# Side-chain changes in an antibody Fv directed at a DUF4258 domain

The site considered here, on a DUF4258 domain-containing protein from Gemmataceae, mixes aromatic and aliphatic side chains with charges of both signs. An antibody must cover the nonpolar surface without stranding the polar groups beside it. All structures and outcomes below are computed, so even the likely effects remain unverified by experiment.

Target sequence: MAQFLWIDWNQAKLAMHHLSTDEVEFAWEHRRDVAEWDEPEPGVESYGRVPNGRWVKIIWRHNGLGDEDLVFVITAYHVPVPPGRINH

Starting Fv: VH: EVQLVQSGAEVKKPGSSVKVSCKASGGFSRLDDINWVRQAPGQGLEWMGGIMLVEDTTNYAQKFQGRVTITADESTSTAYMELSSLRSEDTAVYFCARDRGDPRAVLDIWGQGTMVTVSS VL: QSVLTQPPSASGTPGLRVTISCSGSSSKTGRRLINWYQHLPGTAPKLLIHSNGNRASGVPDRFSGSKSGTSASLAISGLQSEDEADYYCAAFDSSIVGYVFGGGTKLTVL

Binder residues carry the prefix HC (heavy chain) or LC (light chain), and unprefixed residues belong to the target. Numbering runs sequentially along each chain rather than following an antibody scheme. Each step modifies the parent sequence, the best design so far, and only a predicted improvement replaces it.

## HC p.Asp32Tyr/p.Val54Ile

HC Asp32, in CDR-H1, has no stable target contact, while HC Val54, in CDR-H2, rests against Ile59. Predicted binding by the variant surpasses that of the starting design, and it becomes the parent sequence. HC Ile54 keeps the Ile59 contact, and both HC Tyr32 and HC Leu31 now lie against Glu41, although HC Arg30 leaves Trp37 and LC Val97 leaves Ala12. A neutral ring plausibly suits the acidic Glu41 loop better than a carboxylate, but this step cannot separate the changes.

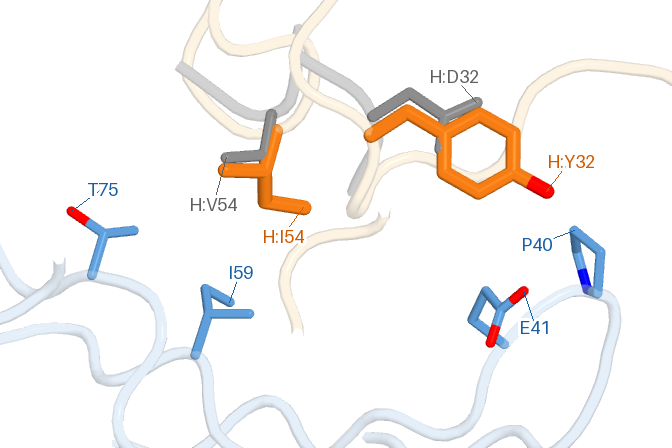
HC p.Asp32Tyr/p.Val54Ile near Pro40, Glu41, Ile59 and Thr75, with old side chains gray, new ones orange and target residues blue. Here and below, any dashes link polar atoms that lie close in one sampled model; the discussion ignores those that don't recur across predictions.

## HC p.Ile54Val, LC p.Arg32Leu

HC Ile54 touches Ile59, and LC Arg32, in CDR-L1, only grazes Asp8. Modelled binding after these changes is about the same. Valine still reaches Ile59, leucine finds no lasting partner, and LC Thr29 loses its hydrogen bond to Asp8. The changes could be individually neutral or could cancel.

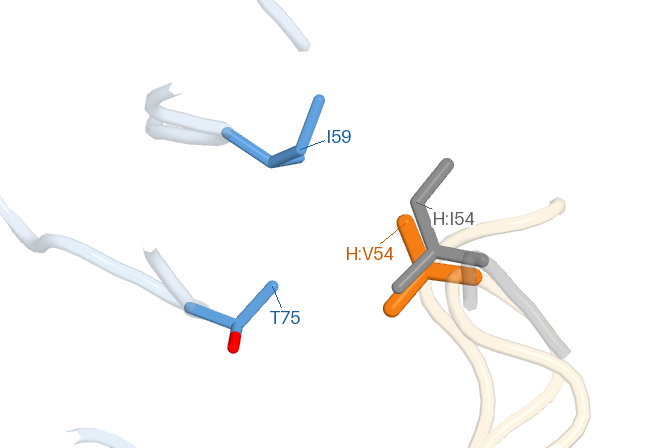
HC p.Ile54Val with Ile59 and Thr75.

## HC p.Glu55His

HC Glu55, in CDR-H2, hydrogen-bonds to His17 and Thr75 and lies against Tyr77. What histidine produces here is weaker predicted binding. It retains His17 and Tyr77 but not the Thr75 bond, and HC Ile54 slips off Ile59. Added contacts from LC Leu33 to Ile7 and LC Val97 to Ala12 do not compensate. A flexible carboxylate probably bridges these polar partners better than a ring.

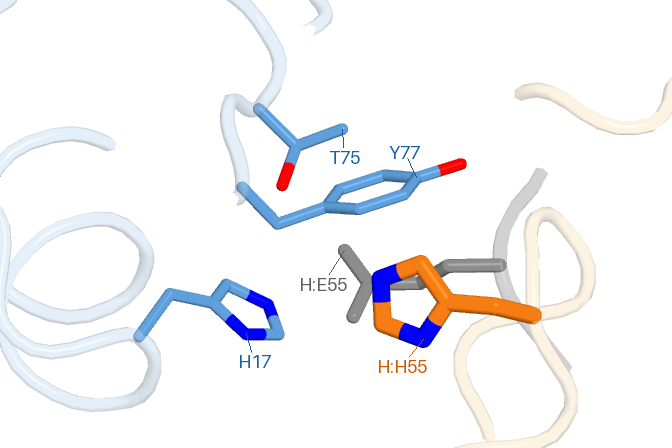
HC p.Glu55His with His17, Thr75 and Tyr77.

## HC p.Phe28Leu

HC Phe28, in CDR-H1, makes only glancing contact with Pro40. The short version for this change is that binding is likely worse. Leucine has no consistent target contact, while HC Glu55 gains a salt bridge to Lys13. The contacts hardly explain the loss; the ring may support the shape of its own loop.

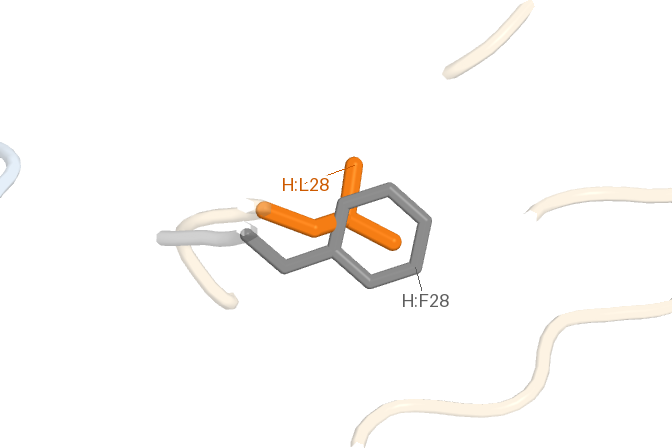
HC p.Phe28Leu, with no target residue close enough to be drawn.

## HC p.Tyr32Asp/p.Met52Phe

HC Tyr32 lies against Glu41, and HC Met52, in CDR-H2, against Lys13. Relative to the parent sequence, the pair is predicted to make a poorer binder. HC Phe52 spreads across Trp9, Lys13, Ile74 and Thr75, but HC Asp32 and HC Leu31 fail to hold Glu41, and the bond from LC Thr29 to Asp8 disappears. Losing tyrosine may outweigh the broader packing, though phenylalanine is not tested alone.

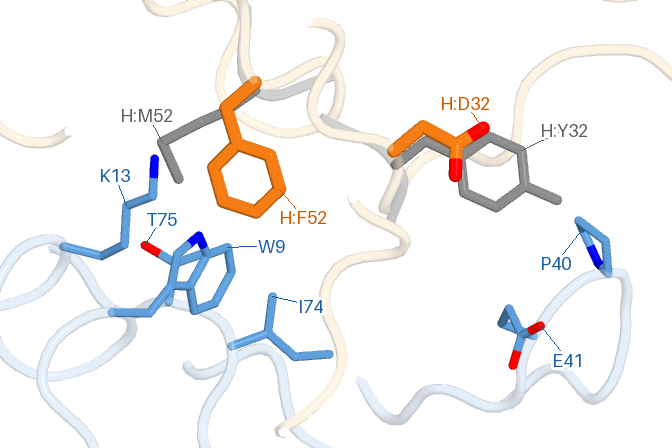
HC p.Tyr32Asp/p.Met52Phe with Trp9, Lys13, Pro40, Glu41, Ile74 and Thr75.

## HC p.Ser29Asn

HC Ser29, in CDR-H1, sits against Pro40 and Glu41. The computed outcome is a large loss of binding. Asparagine touches only Pro40, and HC Leu31 also loses Glu41. The bulkier amide may keep CDR-H1 from settling closely onto this target loop.

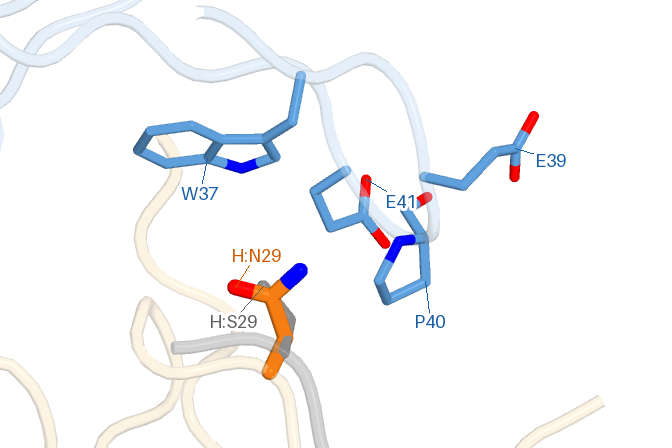
HC p.Ser29Asn with Trp37, Glu39, Pro40 and Glu41.

## HC p.Ser29Gly, LC p.Tyr99Ser

HC Ser29 meets Pro40 and Glu41, while LC Tyr99, in CDR-L3, brushes Trp9. Predicted binding by this variant trails far behind that of the parent sequence. No reliable bound arrangement emerges, so new contacts cannot be read. Glycine might loosen CDR-H1, and removing tyrosine might leave a cavity near Trp9; either or both could be responsible.

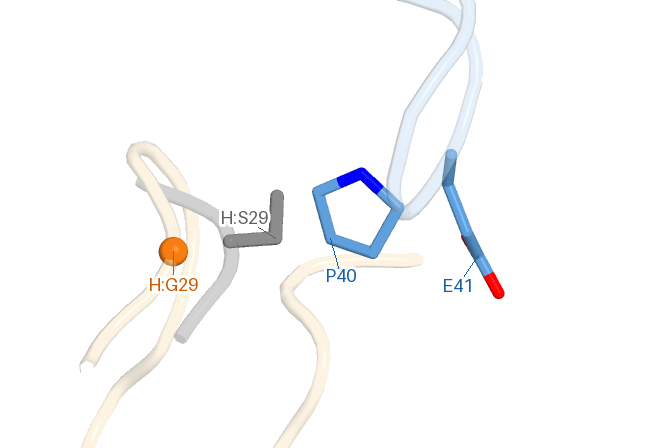
HC p.Ser29Gly with Pro40 and Glu41.

## LC p.Ser27Thr/p.Ser94Glu

LC Ser27, in CDR-L1, hydrogen-bonds to Asp8, and LC Ser94, in CDR-L3, lightly touches Asp8 and Ala12. Modelled binding after these changes is probably weaker. Threonine does not keep the bond, and glutamate brings a negative charge close to Asp8. Both could disfavor binding at this acidic residue, but their shares are unresolved.

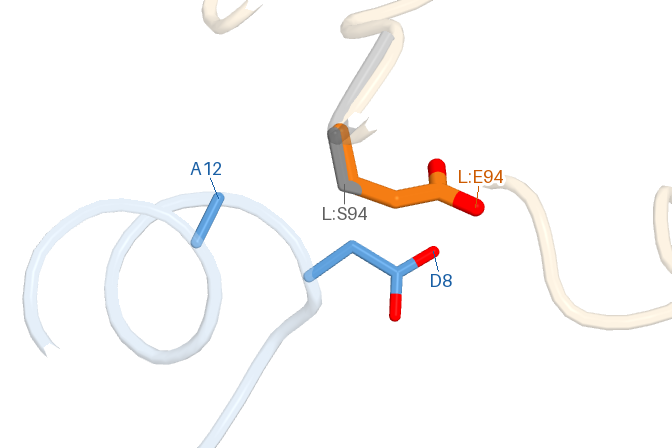
LC p.Ser94Glu with Asp8 and Ala12.

## HC p.Pro103Gly

HC Pro103, in CDR-H3, nestles against Leu5 and Phe72. What glycine produces is much weaker predicted binding. The model no longer places the Fv with confidence. Proline offers both a nonpolar ring and a restrained backbone, and removing them together probably undermines the fit of this loop.

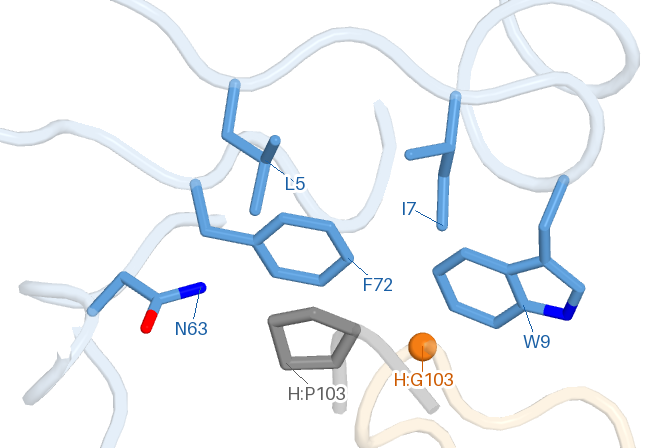
HC p.Pro103Gly with Leu5, Ile7, Trp9, Asn63 and Phe72.

## HC p.Ile54Val

HC Ile54, which contacts Ile59, now changes on its own. In short, binding is likely better, and the variant becomes the parent sequence. Valine preserves the contact, although LC Thr29 loses its bond to Asp8. The contacts do not explain the gain; the smaller side chain may simply fit more easily.

Only HC Tyr32 now distinguishes the design from the start, which credits it with the first step's improvement. The result also suggests that LC p.Arg32Leu earlier offset the benefit of valine.

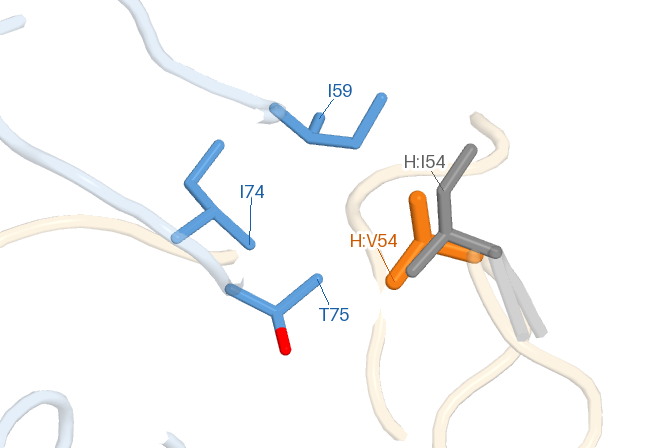
HC p.Ile54Val with Ile59, Ile74 and Thr75.

## LC p.Lys28Ser

LC Lys28, in CDR-L1, has no persistent contact with the target. Against the parent sequence, the change is predicted to leave binding essentially unaltered. Serine makes no stable contact either, so length and charge seem to matter little here. Lysine is retained.

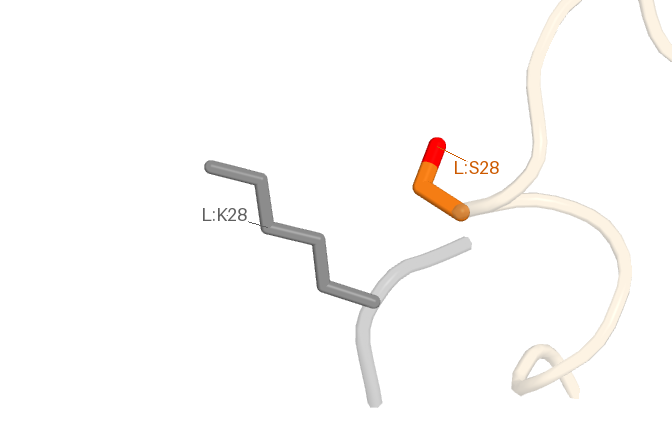
LC p.Lys28Ser, with the old binder laid onto the new pose and no target residue close enough to be drawn.

## HC p.Val106Ala

HC Val106, in CDR-H3, does not steadily touch the target. The computed outcome is a gain in binding, and this variant becomes the parent sequence. Alanine also stays clear of the target, but HC Thr57 now meets Met16 and LC Thr29 regains its bond to Asp8. Meanwhile, LC Phe92 leaves Asp8 and HC Asp102 approaches the like-charged Glu41. The benefit is presumably indirect, perhaps because less bulk lets the loops settle differently.

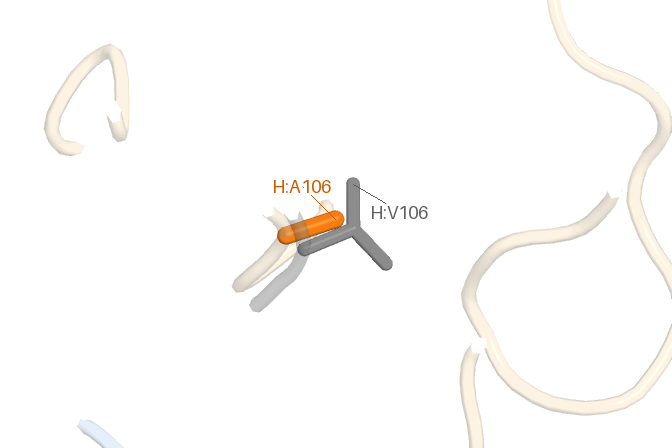
HC p.Val106Ala, with no target residue close enough to be drawn.

## HC p.Thr57Met

HC Thr57, in CDR-H2, rests on Met16. Predicted binding by the methionine variant falls short of that of the parent sequence. The Met16 contact survives, but HC Val54 leaves Ile59, and HC Glu55 trades its His17 bond for a Lys13 salt bridge and packing against Thr75. The longer side chain appears to disturb its neighbors in the loop.

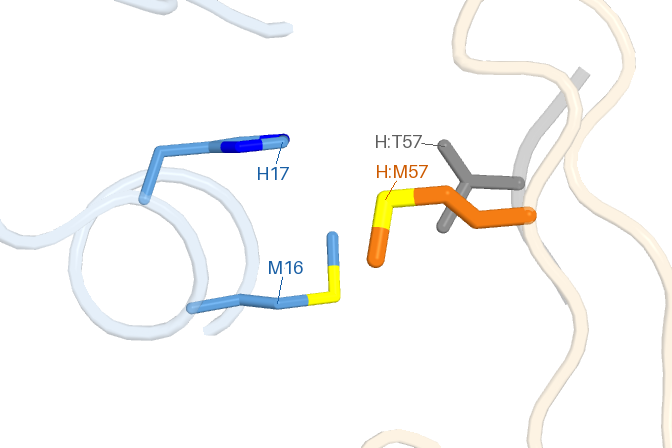
HC p.Thr57Met with Met16 and His17.

## HC p.Asp102Glu

HC Asp102, in CDR-H3, lies near Glu41, an apparently unfavorable pairing of negative charges. Modelled binding after the change is far weaker. No dependable complex is obtained. Because the charge is conserved, the extra methylene is the likely difficulty, whether through crowding or altered loop geometry.

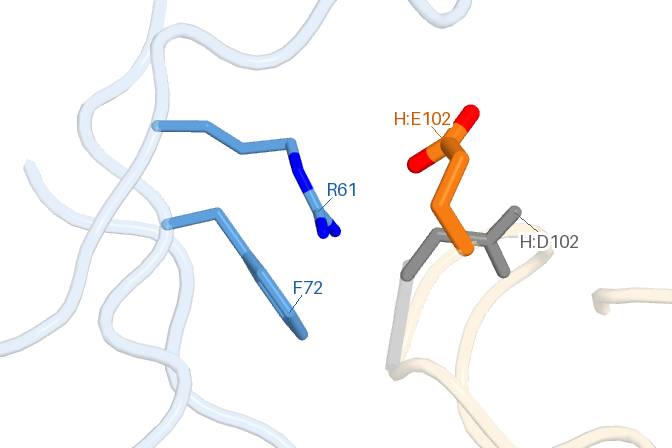
HC p.Asp102Glu with Arg61 and Phe72.

## HC p.Gly101Leu, LC p.Thr29Val

HC Gly101, in CDR-H3, skims Trp9, Arg61, Phe72 and Ile74, while LC Thr29 hydrogen-bonds to Asp8 and touches Gln11. Together the changes produce much weaker predicted binding. The placement of the Fv becomes uncertain. Leucine may not fit where glycine passes so near the target, and valine lacks threonine's hydroxyl, but neither effect is isolated.

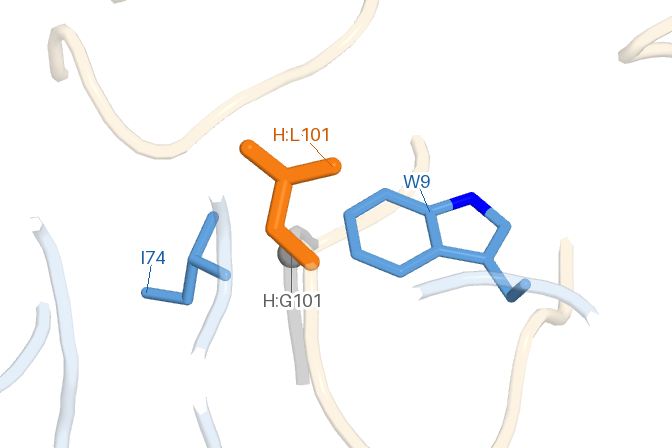
HC p.Gly101Leu with Trp9 and Ile74.

## HC p.Leu31Phe/p.Asp102Tyr

HC Leu31, in CDR-H1, contacts Trp37, Glu41 and Ile74, and HC Asp102 sits close to Glu41. Put briefly, binding is likely far worse. Phenylalanine reaches Trp37, Ile59 and Ile74, while tyrosine bonds to Asn63 and lies against it and Phe72. However, the Fv shifts, pulling HC Pro103 from Leu5 and Asn63 and breaking the bond from HC Glu55 to His17. One or both rings seem to gain contacts at the expense of the overall fit.

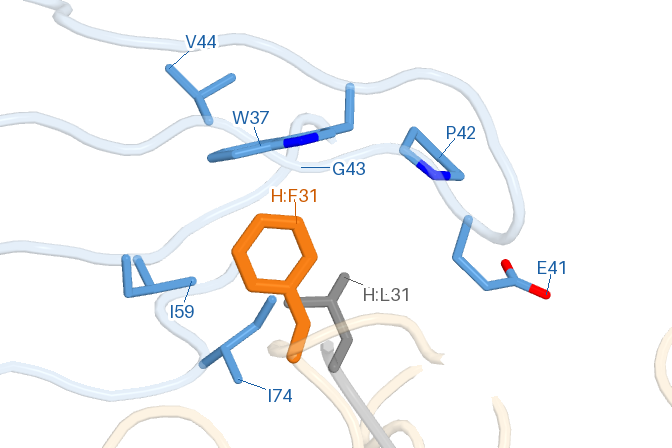
HC p.Leu31Phe with Trp37, Glu41, Pro42, Gly43, Val44, Ile59 and Ile74.

## HC p.Asp102Met

This step replaces HC Asp102, the acidic neighbor of Glu41, with an uncharged residue. Compared with the parent sequence, the variant is predicted to be a much poorer binder. Methionine lies against Arg61, and salt bridges form from HC Arg98 to Glu41 and HC Glu55 to Lys13. Yet HC Leu31 loses Glu41, LC Arg31 loses Trp6, and LC Ser94 loses Ala12. Every replacement tried here is larger than aspartate, suggesting that its compact shape matters more than the nearby like charge.

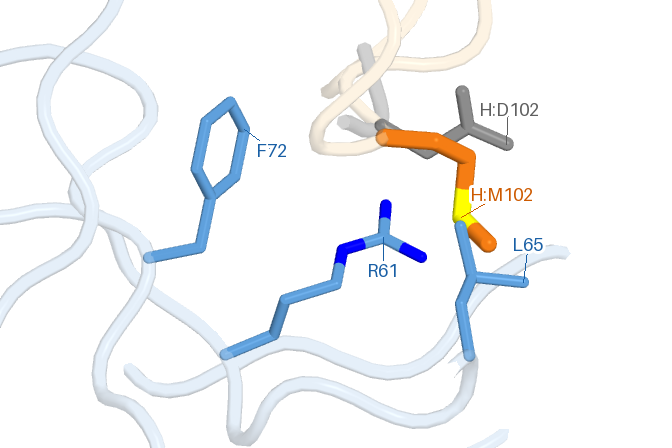
HC p.Asp102Met with Arg61, Leu65 and Phe72.

## The resulting design and what the target favors

The best design carries HC p.Asp32Tyr/p.Val106Ala. It is predicted to bind far better than the starting Fv, with a confidently modelled interface.

Final Fv: VH: EVQLVQSGAEVKKPGSSVKVSCKASGGFSRLYDINWVRQAPGQGLEWMGGIMLVEDTTNYAQKFQGRVTITADESTSTAYMELSSLRSEDTAVYFCARDRGDPRAALDIWGQGTMVTVSS VL: QSVLTQPPSASGTPGLRVTISCSGSSSKTGRRLINWYQHLPGTAPKLLIHSNGNRASGVPDRFSGSKSGTSASLAISGLQSEDEADYYCAAFDSSIVGYVFGGGTKLTVL

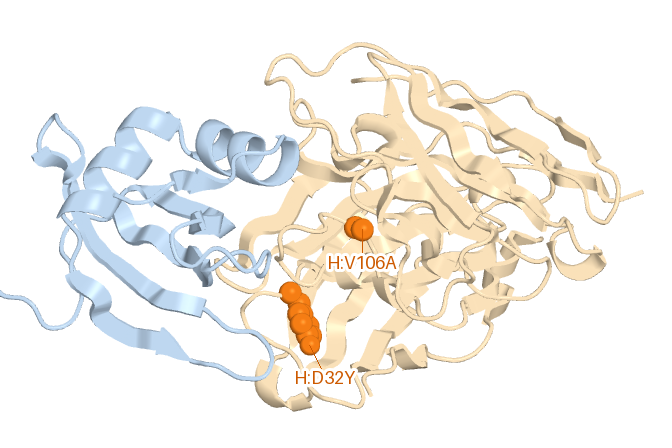
The whole final complex, with the target pale blue, the binder pale orange and side chains that differ from the start as orange spheres.

The predictions favor a close-fitting CDR-H1 along Trp37, Pro40 and Glu41, with small HC Ser29, aliphatic HC Leu31 and aromatic HC Tyr32, and with HC Phe28 retained. In CDR-H2, they favor compact HC Val54 at Ile59 and HC Thr57 at Met16, alongside the HC Glu55 carboxylate for His17 and Thr75. In CDR-H3, they favor short HC Asp102, rigid HC Pro103 against Leu5 and Phe72, small HC Ala106 and, less certainly, HC Gly101.

The modelled interface also rests on contacts that no step tests directly. HC Arg30, HC Asp33 and HC Arg100 pair with Glu45, Lys13 and Glu41, respectively, while HC Asp99, HC Ala105 and LC Phe92 surround Trp9. Asp8 appears best served by the small hydroxyl-bearing LC Ser27 and LC Thr29, together with a backbone bond from LC Arg31.

The predictions argue against enlarging closely fitted residues, removing the CDR-H3 proline and, tentatively, adding negative charge near Asp8. At this site, extra contacts or the relief of an apparent repulsion need not improve predicted binding when the surrounding fit is disturbed.